The target was a class I SAM-dependent methyltransferase from an unclassified Fibrobacter.

Target sequence: MDNAFDVVVIANALHIIPEPSKALAEIRRVLKDDGILIAPNFIFPADGKRNLWQKLLSLVGVRFAHEWTEDEYKSFLKGNGWTITENCVIKVRIDLAYVECRK

Starting antibody Fv, numbered sequentially along each chain: VH: EVQLVQSGAEVKKPGSSVKVSCKASGYTFTIYDMHWVRQAPGQGLEWIGEILPFFDDIKYNQKFKDRATLTVDKSTSTAYMELSSLRSEDTAVYYCARTDPLPDLNEGEVWGQGTLVTVSS VL: DIQMTQSPSSVSASVGDRVTITCKASQSIYLAVAWYQQKPGKSPKLLIYKAFGRQSGVPSRFSDSGSGTDFTLTISSLQPEDFATYFCQQFLTYSPTFGGGTKVEIK

Modelled complex:
């Protein structure tokens, strides 16, 4: 149902979805106007290690549909109409951008 | 059959150094992180550092950065942790642990059997 | 440094009981918590990374909840093989820290 949820979590999923803007549109439909979207996602480094990480993931057989840097991921969320209210980077081996958004 | 086999127990005097080895088998050694963690008798776990051989990327707990040295020998698939200027409070079981470069892979975390290092005067 | 305060320090329970273990972080660590099991004389075993779920081969009776600063590991129906010490770990930074442990003893 529309405007049903105070909080929606989509964790570690947008990078593997071929059309992630469609997922975000559905989340917008079900989230209340004052609700919070929590959208953690893996990010690639912006520096010279990016190509090495791509090679490492290829060797372990992992394929992302979207290989965003932190800035690209934030821009993707903003470009889909979301306002980022809090974010940080969680330091796992490949970093995880923790992002909170409002409509 | 991913395995990590550590070197045997050691008894050391204060002020000396110890080098613990961790021989890896059953996987591609260079593309997985190797962590080192210690556990003093009857106590919790304390992270020492990690090394990812693919990038030669080493990170240390600040508590240990002046005394600990993490290295690898890629030709033998062996990781090493050296701790210098030993004190009695360094008495602990030292573990190596392999983790995935991406936790999503869920290929599991593998730990060595532990190496008891006893520092006695 | 992010401190993880774990409680209780020990618990005695019967087979079939629900056991709840808590960790409190000294600052928000968002979803960056992991849970480990260690049996006597053995190395630790990762049970759950909260952001990534239960590890392969870990029974469904193990679950976690919480975010921010307050986290809980629950064993829904304690089994004899669950006698162990349990640790939480924060991994928000590259210098993770562990809770002091909770020893689960079977009556």
């Amino acid at each position: 149902m529309d405007n049903a949820f105070d909080v929606v979590v989509i964790a570690n999923a947008l990078h593997i979805i071929p059309e992630p803007s469609k997922a975000l549109a559905e989340i917008r439909r079900v989230l209340k106007d004052d609700g919070i979207l929590i959208a953690p996602n893996f990010i690639f480094p912006a520096d010279g290690k990016r190509n090495l990480w791509q090679k490492l993931l290829s060797l372990v057989g992992v394929r992302f549909a979207h290989e965003w840097t932190e800035d690209e991921y934030k821009s993707f969320l903003k470009g889909n109409g979301w306002t980022i209210t809090e974010n940080c980077v969680i330091k796992v081996r490949i970093d995880l951008a923790y992002v909170e958004c409002r409509k | 059959e991913v395995q990590l086999v550590q070197s045997g127990a050691e008894v050391k005097k204060p002020g000396s150094s110890v080098k613990v080895s961790c021989k890896a088998s059953g996987y591609t050694f260079t593309i997985y992180d190797m962590h080192w963690v210690r556990q003093a008798p009857g106590q919790g776990l304390e992270w020492i550092g990690e090394i990812l051989p693919f990038f030669d990327d080493i990170k240390y707990n600040q508590k240990f950065k002046d005394r600990a040295t993490l290295t690898v020998d890629k030709s033998t698939s062996t990781a090493y942790m050296e701790l210098s200027s030993l004190r009695s409070e360094d008495t602990a079981v030292y573990y190596c642990a392999r983790t995935d470069p991406l936790p999503d892979l869920n290929e599991g975390e593998v730990w060595g059997q532990g190496t008891l290092v006893t520092v006695s005067s | 440094d992010i401190q993880m305060t774990q409680s209780p320090s020990s618990v005695s329970a019967s087979v079939g009981d629900r056991v709840t273990i808590t960790c409190k972080a000294s600052q928000s660590i968002y979803l960056a918590v992991a849970w480990y099991q260690q049996k006597p004389g053995k190395s630790p075993k990762l049970l759950i990374y909260k952001a990534f779920g239960r590890q392969s081969g870990v029974p469904s009776r193990f679950s976690d909840s919480g975010s921010g600063t307050d986290f809980t590991l629950t064993i829904s129906s304690l089994q004899p093989e669950d006698f162990a010490t349990y640790f939480c770990q924060q991994f928000l930074t590259y210098s993770p820290t562990f809770g002091g442990g909770t020893k689960v003893e079977i009556k």

All structures and mutational effects below were computed, and none was measured experimentally.

## Candidate 1: VH 102 and VL 93

VH L102Y with VL T93P scored far below the starting design, which remained the reference, the best design so far. In CDR-H3, VH L102 had nestled among the target's hydrophobic F42, L57, V62, F64 and I94, whereas VL T93 in CDR-L3 only grazed target K91. The mutant could not be placed reliably. Tyrosine may have crowded the cluster, or proline may have distorted CDR-L3.

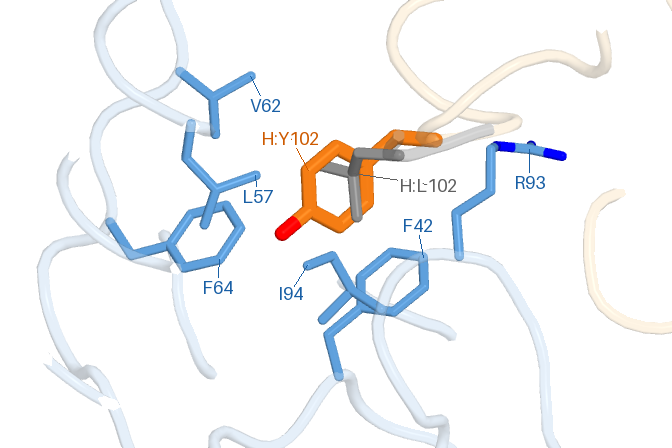
VH L102Y beside target F42, L57, V62, F64 and I94, with the old side chain gray, the new one orange and target residues blue. Each close-up shows one of several predicted models, with close polar atoms joined by dashes; the text goes by what most predictions agree on, which may be fewer bonds.

## Candidate 2: VH 31

VH I31Y increased predicted affinity and was carried into the reference. Both side chains at this CDR-H1 position lay against L56, L59 and V60 on a target helix, so the aromatic ring probably covered the same nonpolar patch more fully. Elsewhere, VL F52 gained contact with target L96.

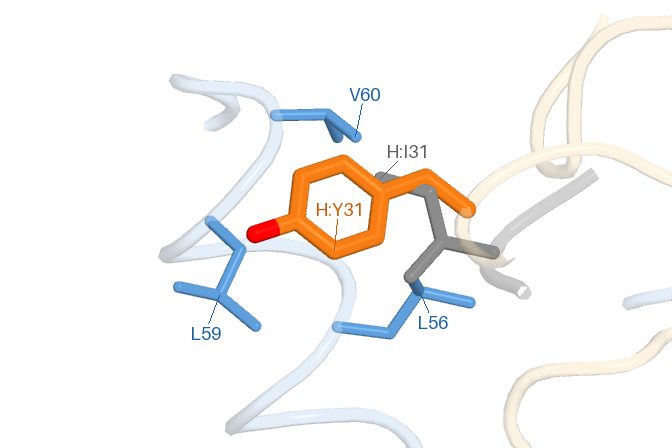
VH I31Y with target L56, L59 and V60.

## Candidate 3: VH 101 and VL 92

Together, VH P101N and VL L92W were predicted to destabilize the complex severely, and neither was kept. VH P101 in CDR-H3 had touched target W53 and L56. VL L92 in CDR-L3 had rested on target I90 and shared a backbone hydrogen bond with target K91. No dependable binding geometry emerged, leaving lost proline rigidity and excess tryptophan bulk as possible causes.

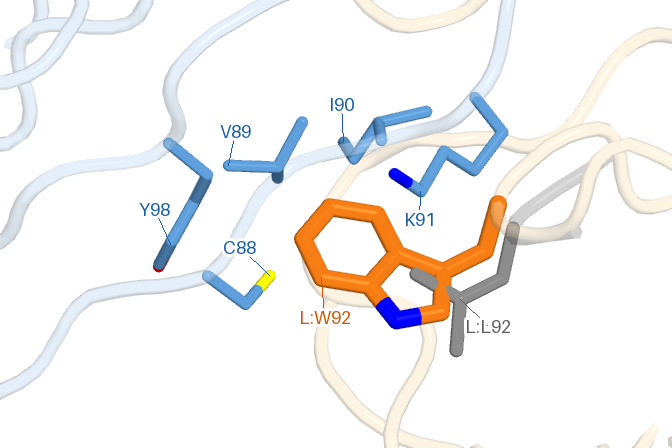
VL L92W, superimposed on the reference pose, near target C88, I90, K91 and Y98.

## Candidate 4: VH 54

Predicted affinity decreased with VH F54Q, so the reference stood. The CDR-H2 phenylalanine had spanned target K55, L56 and L59. Glutamine retained only L59, and VH Y31 also lost target L56. A flexible polar side chain appeared to cover this helix less well than a ring.

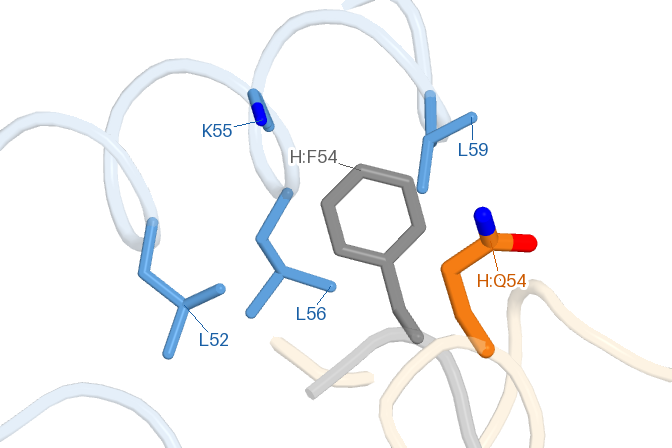
VH F54Q with target L52, K55, L56 and L59.

## Candidate 5: VH 32 and VL 32

Combining VH Y32S with VL A32K sharply decreased predicted affinity, and the pair was dropped. VH Y32 in CDR-H1 had only brushed target V60, while VL A32 in CDR-L1 sat against target I90. The mutant's placement was uncertain. A long, charged lysine plausibly fitted poorly beside isoleucine, although serine could also have deprived CDR-H1 of support.

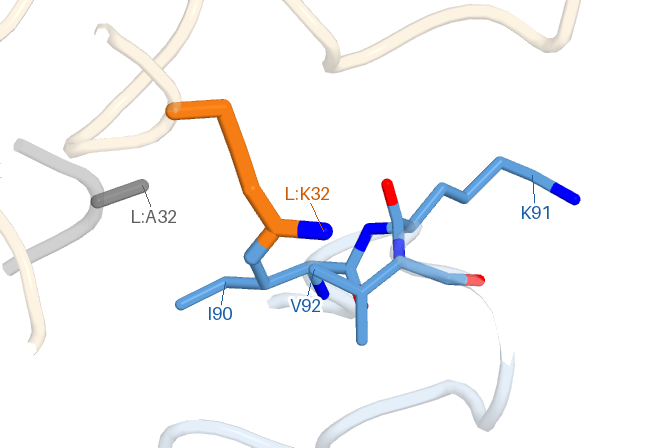
VL A32K near target I90, K91 and V92.

## Candidate 6: VH 105 and VL 94

The candidate carrying VH L105M and VL Y94D scored above the reference and replaced it. In CDR-H3, methionine kept leucine's contacts with target V60 and V62. In CDR-L3, aspartate stayed against target K91, where its negative charge may have helped, but gave up tyrosine's hydrogen bond to target D95. Meanwhile, VH L52 reached target W53 and L56, and VH D57 formed a salt bridge with target K49. Neither mutation could be credited alone.

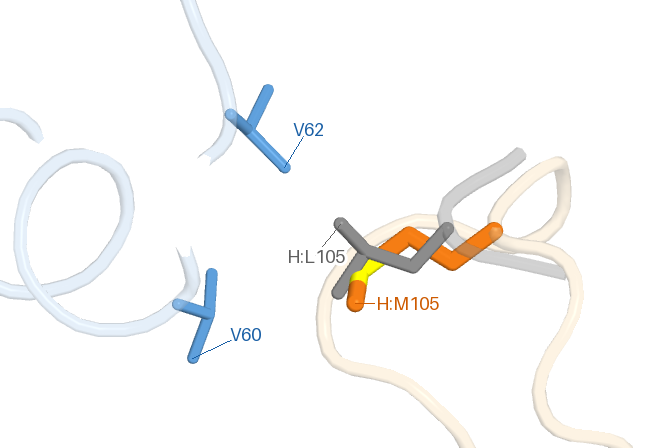
VH L105M with target V60 and V62.

## Candidate 7: VH 31

VH Y31W left predicted affinity essentially unchanged, and tyrosine stayed. Tryptophan met the same target residues, L56, L59 and V60, suggesting that one ring already covered the available surface.

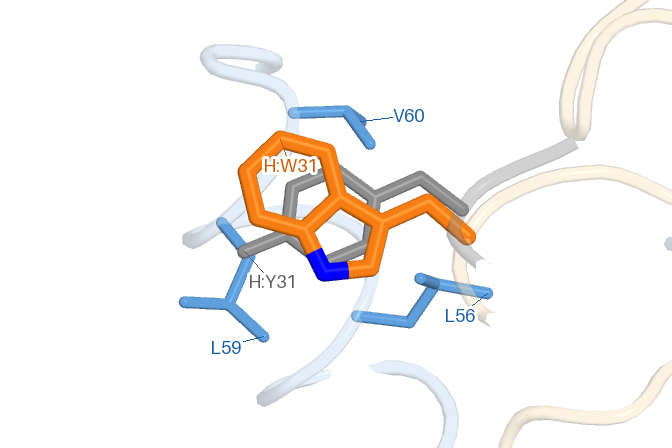
VH Y31W with target L56, L59 and V60.

## Candidate 8: VL 30 and VL 94

VL Y30L plus VL D94T was predicted to destabilize the complex and was not retained. In CDR-L1, leucine preserved contact with target strand residues C88 and Y98 but lost tyrosine's packing and hydrogen bond with target E86. Threonine scarcely reached target K91. Either loss could have mattered, since each removed a suitable partner for a charged side chain.

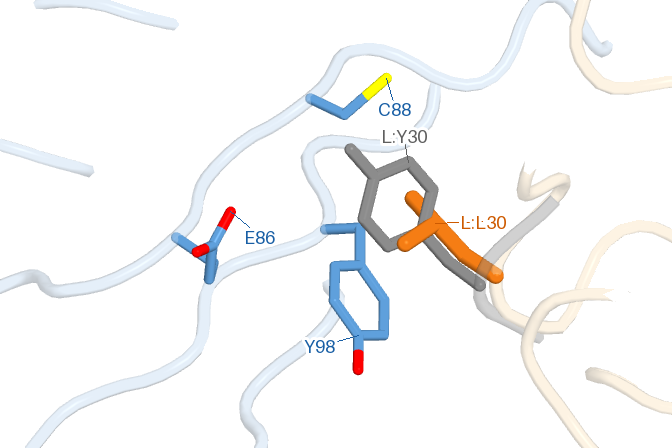
VL Y30L with target E86, C88 and Y98.

## Candidate 9: VH 50 and VH 105

With VH E50W and VH M105V, the design scored below the reference and was set aside. In CDR-H2, tryptophan still touched target R93 but could not replace glutamate's salt bridge. VH D57 also lost its contacts with that arginine, although a potentially repulsive approach by VH K59 disappeared too. The shorter valine kept target V62 but lost V60. Both charge pairing and side-chain reach may have contributed.

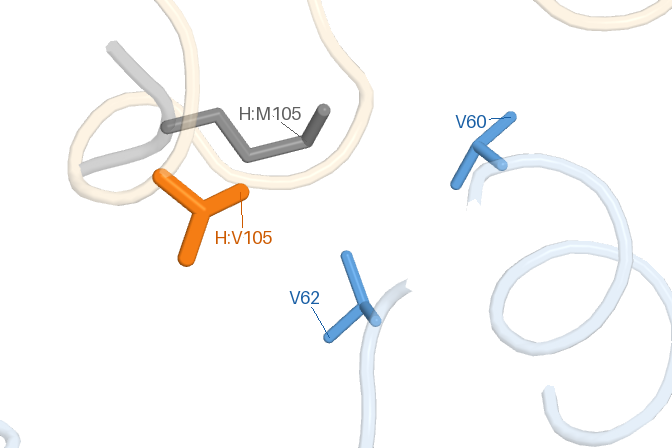
VH M105V with target V60 and V62.

## Candidate 10: VH 52 and VL 51

VH L52W and VL A51L were jointly predicted to stabilize the complex, giving a new reference. The CDR-H2 tryptophan kept leucine's target partners, W53, L56 and R93, perhaps offering them a broader face. In CDR-L2, leucine preserved the backbone hydrogen bond to target N12 and added contact with target P40.

VH F54 also gained target L52, and VH F55 gained target L56. Target R93 now touched VH T99 but lost its salt bridge with VH D33 and its packing with VH D33 and E50. Fuller packing may have outweighed these losses, though the two mutations were not separated.

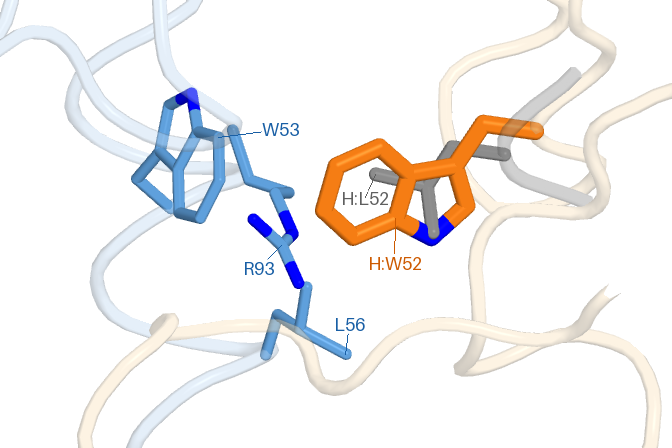
VH L52W with target W53, L56 and R93.

## Candidate 11: VH 54

VH F54W scored about level with the reference, which kept phenylalanine. Tryptophan retained target K55, L56 and L59 and exchanged packing on target L52 for a hydrogen bond to its backbone. VH L102 also picked up target V62. Either aromatic side chain seemed sufficient here.

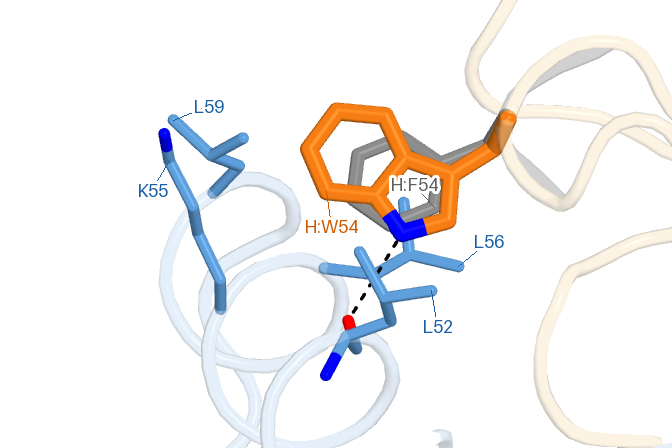
VH F54W with target L52, K55, L56 and L59.

## Candidate 12: VH 31 and VH 101

Pairing VH Y31T with VH P101W decreased predicted affinity, so both were discarded. Threonine lost target L59. Tryptophan added target W53, L56, L57 and R93 to proline's contact with V60, but its neighbors shifted: VH L102 traded target L57 for V62, VH P103 lost target V92, and VH D104 lost target F42. The new contacts apparently could not compensate for a disturbed CDR-H3, the missing CDR-H1 ring, or both.

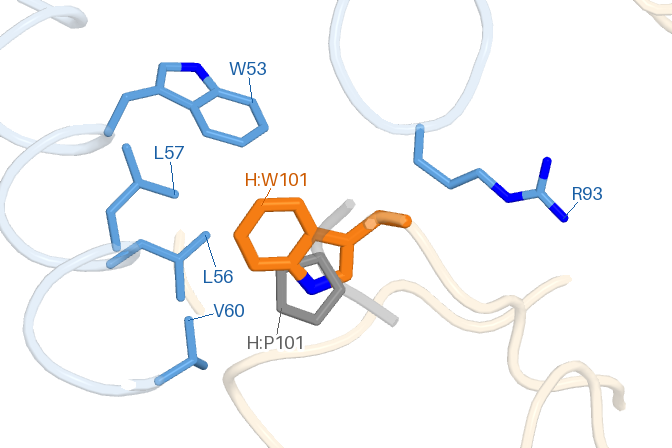
VH P101W with target W53, L56, L57, V60 and R93.

## Candidate 13: VH 32 and VH 103

VH Y32W with VH P103S scored below the reference and went no further. Tryptophan settled against target V60, which tyrosine had only skimmed. Serine, however, made no lasting target contact where proline had met F42, V92 and R93. VH D100 lost its backbone hydrogen bond to target R93, and VH P101 and L102 lost target V60 and F64, respectively. This pattern suggested that the proline had helped organize CDR-H3, although its role was not isolated.

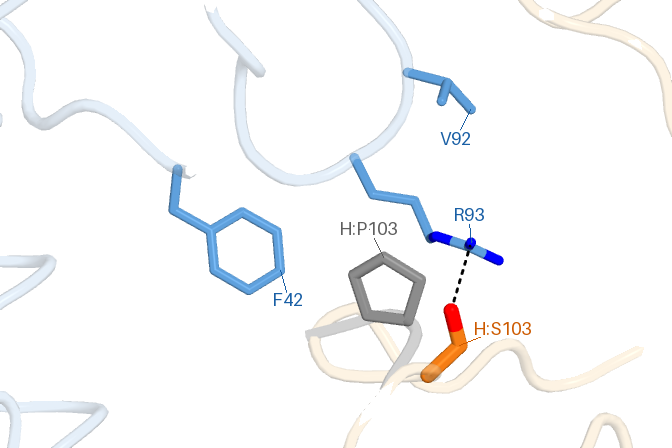
VH P103S with target F42, V92 and R93.

## Candidate 14: VH 54

VH F54D was predicted to destabilize the complex and was rejected. Aspartate only grazed target L52, whereas phenylalanine had covered L52, K55, L56 and L59. As with glutamine, a polar group seemed a poor substitute for the ring, even with positively charged target K55 nearby.

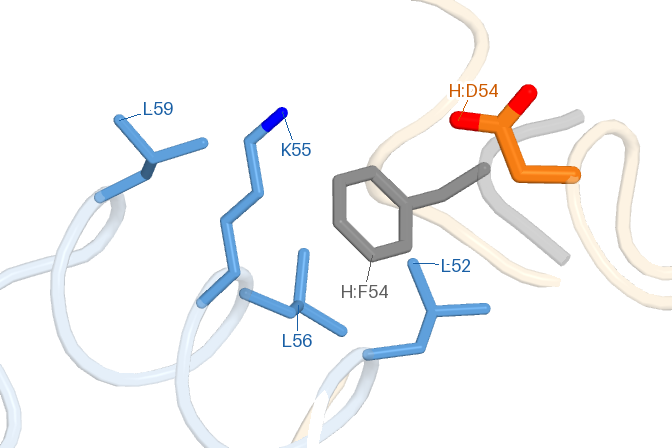
VH F54D with target L52, K55, L56 and L59.

## Candidate 15: VH 102 and VH 103

Predicted affinity decreased when VH L102N accompanied VH P103A, leaving the reference in place. Asparagine gave up leucine's contacts with target F42, L57, F64 and I94 and barely reached V62. Alanine touched target F64 instead of F42, V92 and R93. The more polar, less bulky loop probably filled this hydrophobic region poorly.

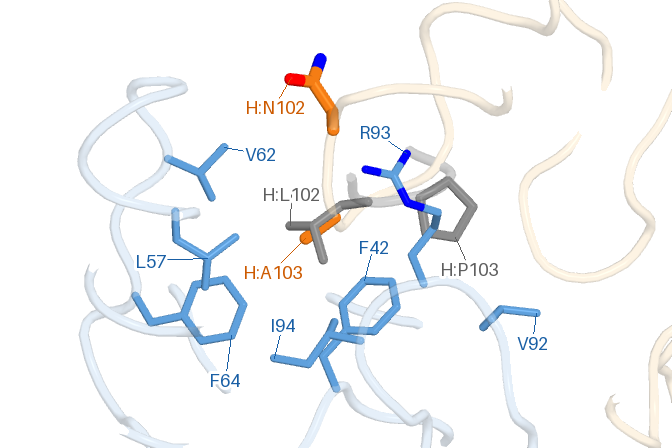
VH L102N and VH P103A with target F42, L57, V62, F64, V92, R93 and I94.

## The best design and the target's preferences

Candidate 10 was the best overall and scored far above the start. It carried VH I31Y, L52W and L105M, with VL A51L and Y94D.

Final sequence: VH: EVQLVQSGAEVKKPGSSVKVSCKASGYTFTYYDMHWVRQAPGQGLEWIGEIWPFFDDIKYNQKFKDRATLTVDKSTSTAYMELSSLRSEDTAVYYCARTDPLPDMNEGEVWGQGTLVTVSS VL: DIQMTQSPSSVSASVGDRVTITCKASQSIYLAVAWYQQKPGKSPKLLIYKLFGRQSGVPSRFSDSGSGTDFTLTISSLQPEDFATYFCQQFLTDSPTFGGGTKVEIK

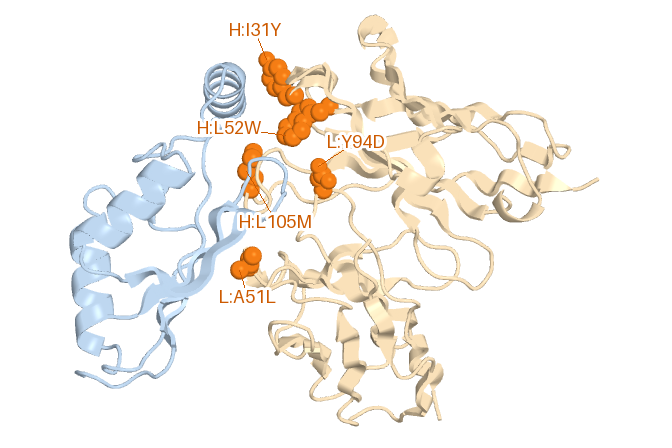
The whole final complex, with the target pale blue, the binder pale orange and side chains that differ from the start as orange spheres.

Along the target helix from L52 to V60, the predictions favored aromatic coverage: tyrosine or tryptophan at VH 31, and phenylalanine or tryptophan at VH 54. These preferences rested on single mutations, while the rest were inferred from paired mutations and modelled contacts.

The favored design bridged that helix and target R93 with VH W52. Its CDR-H3 kept prolines at VH 101 and 103, leucine at VH 102 for the hydrophobic cluster around target F42, and methionine at VH 105 to reach target V60 and V62. VL Y30 supplied a hydrogen bond to target E86, VL L51 met target P40, and acidic VL D94 lay beside target K91. Nonpolar VL A32, F91 and L92 covered target I90.

The predictions disfavored glutamine or aspartate at VH 54, along with pairs that replaced a CDR-H3 proline or VH L102, removed VH E50 or VL Y30, or put charge or extra bulk beside target I90.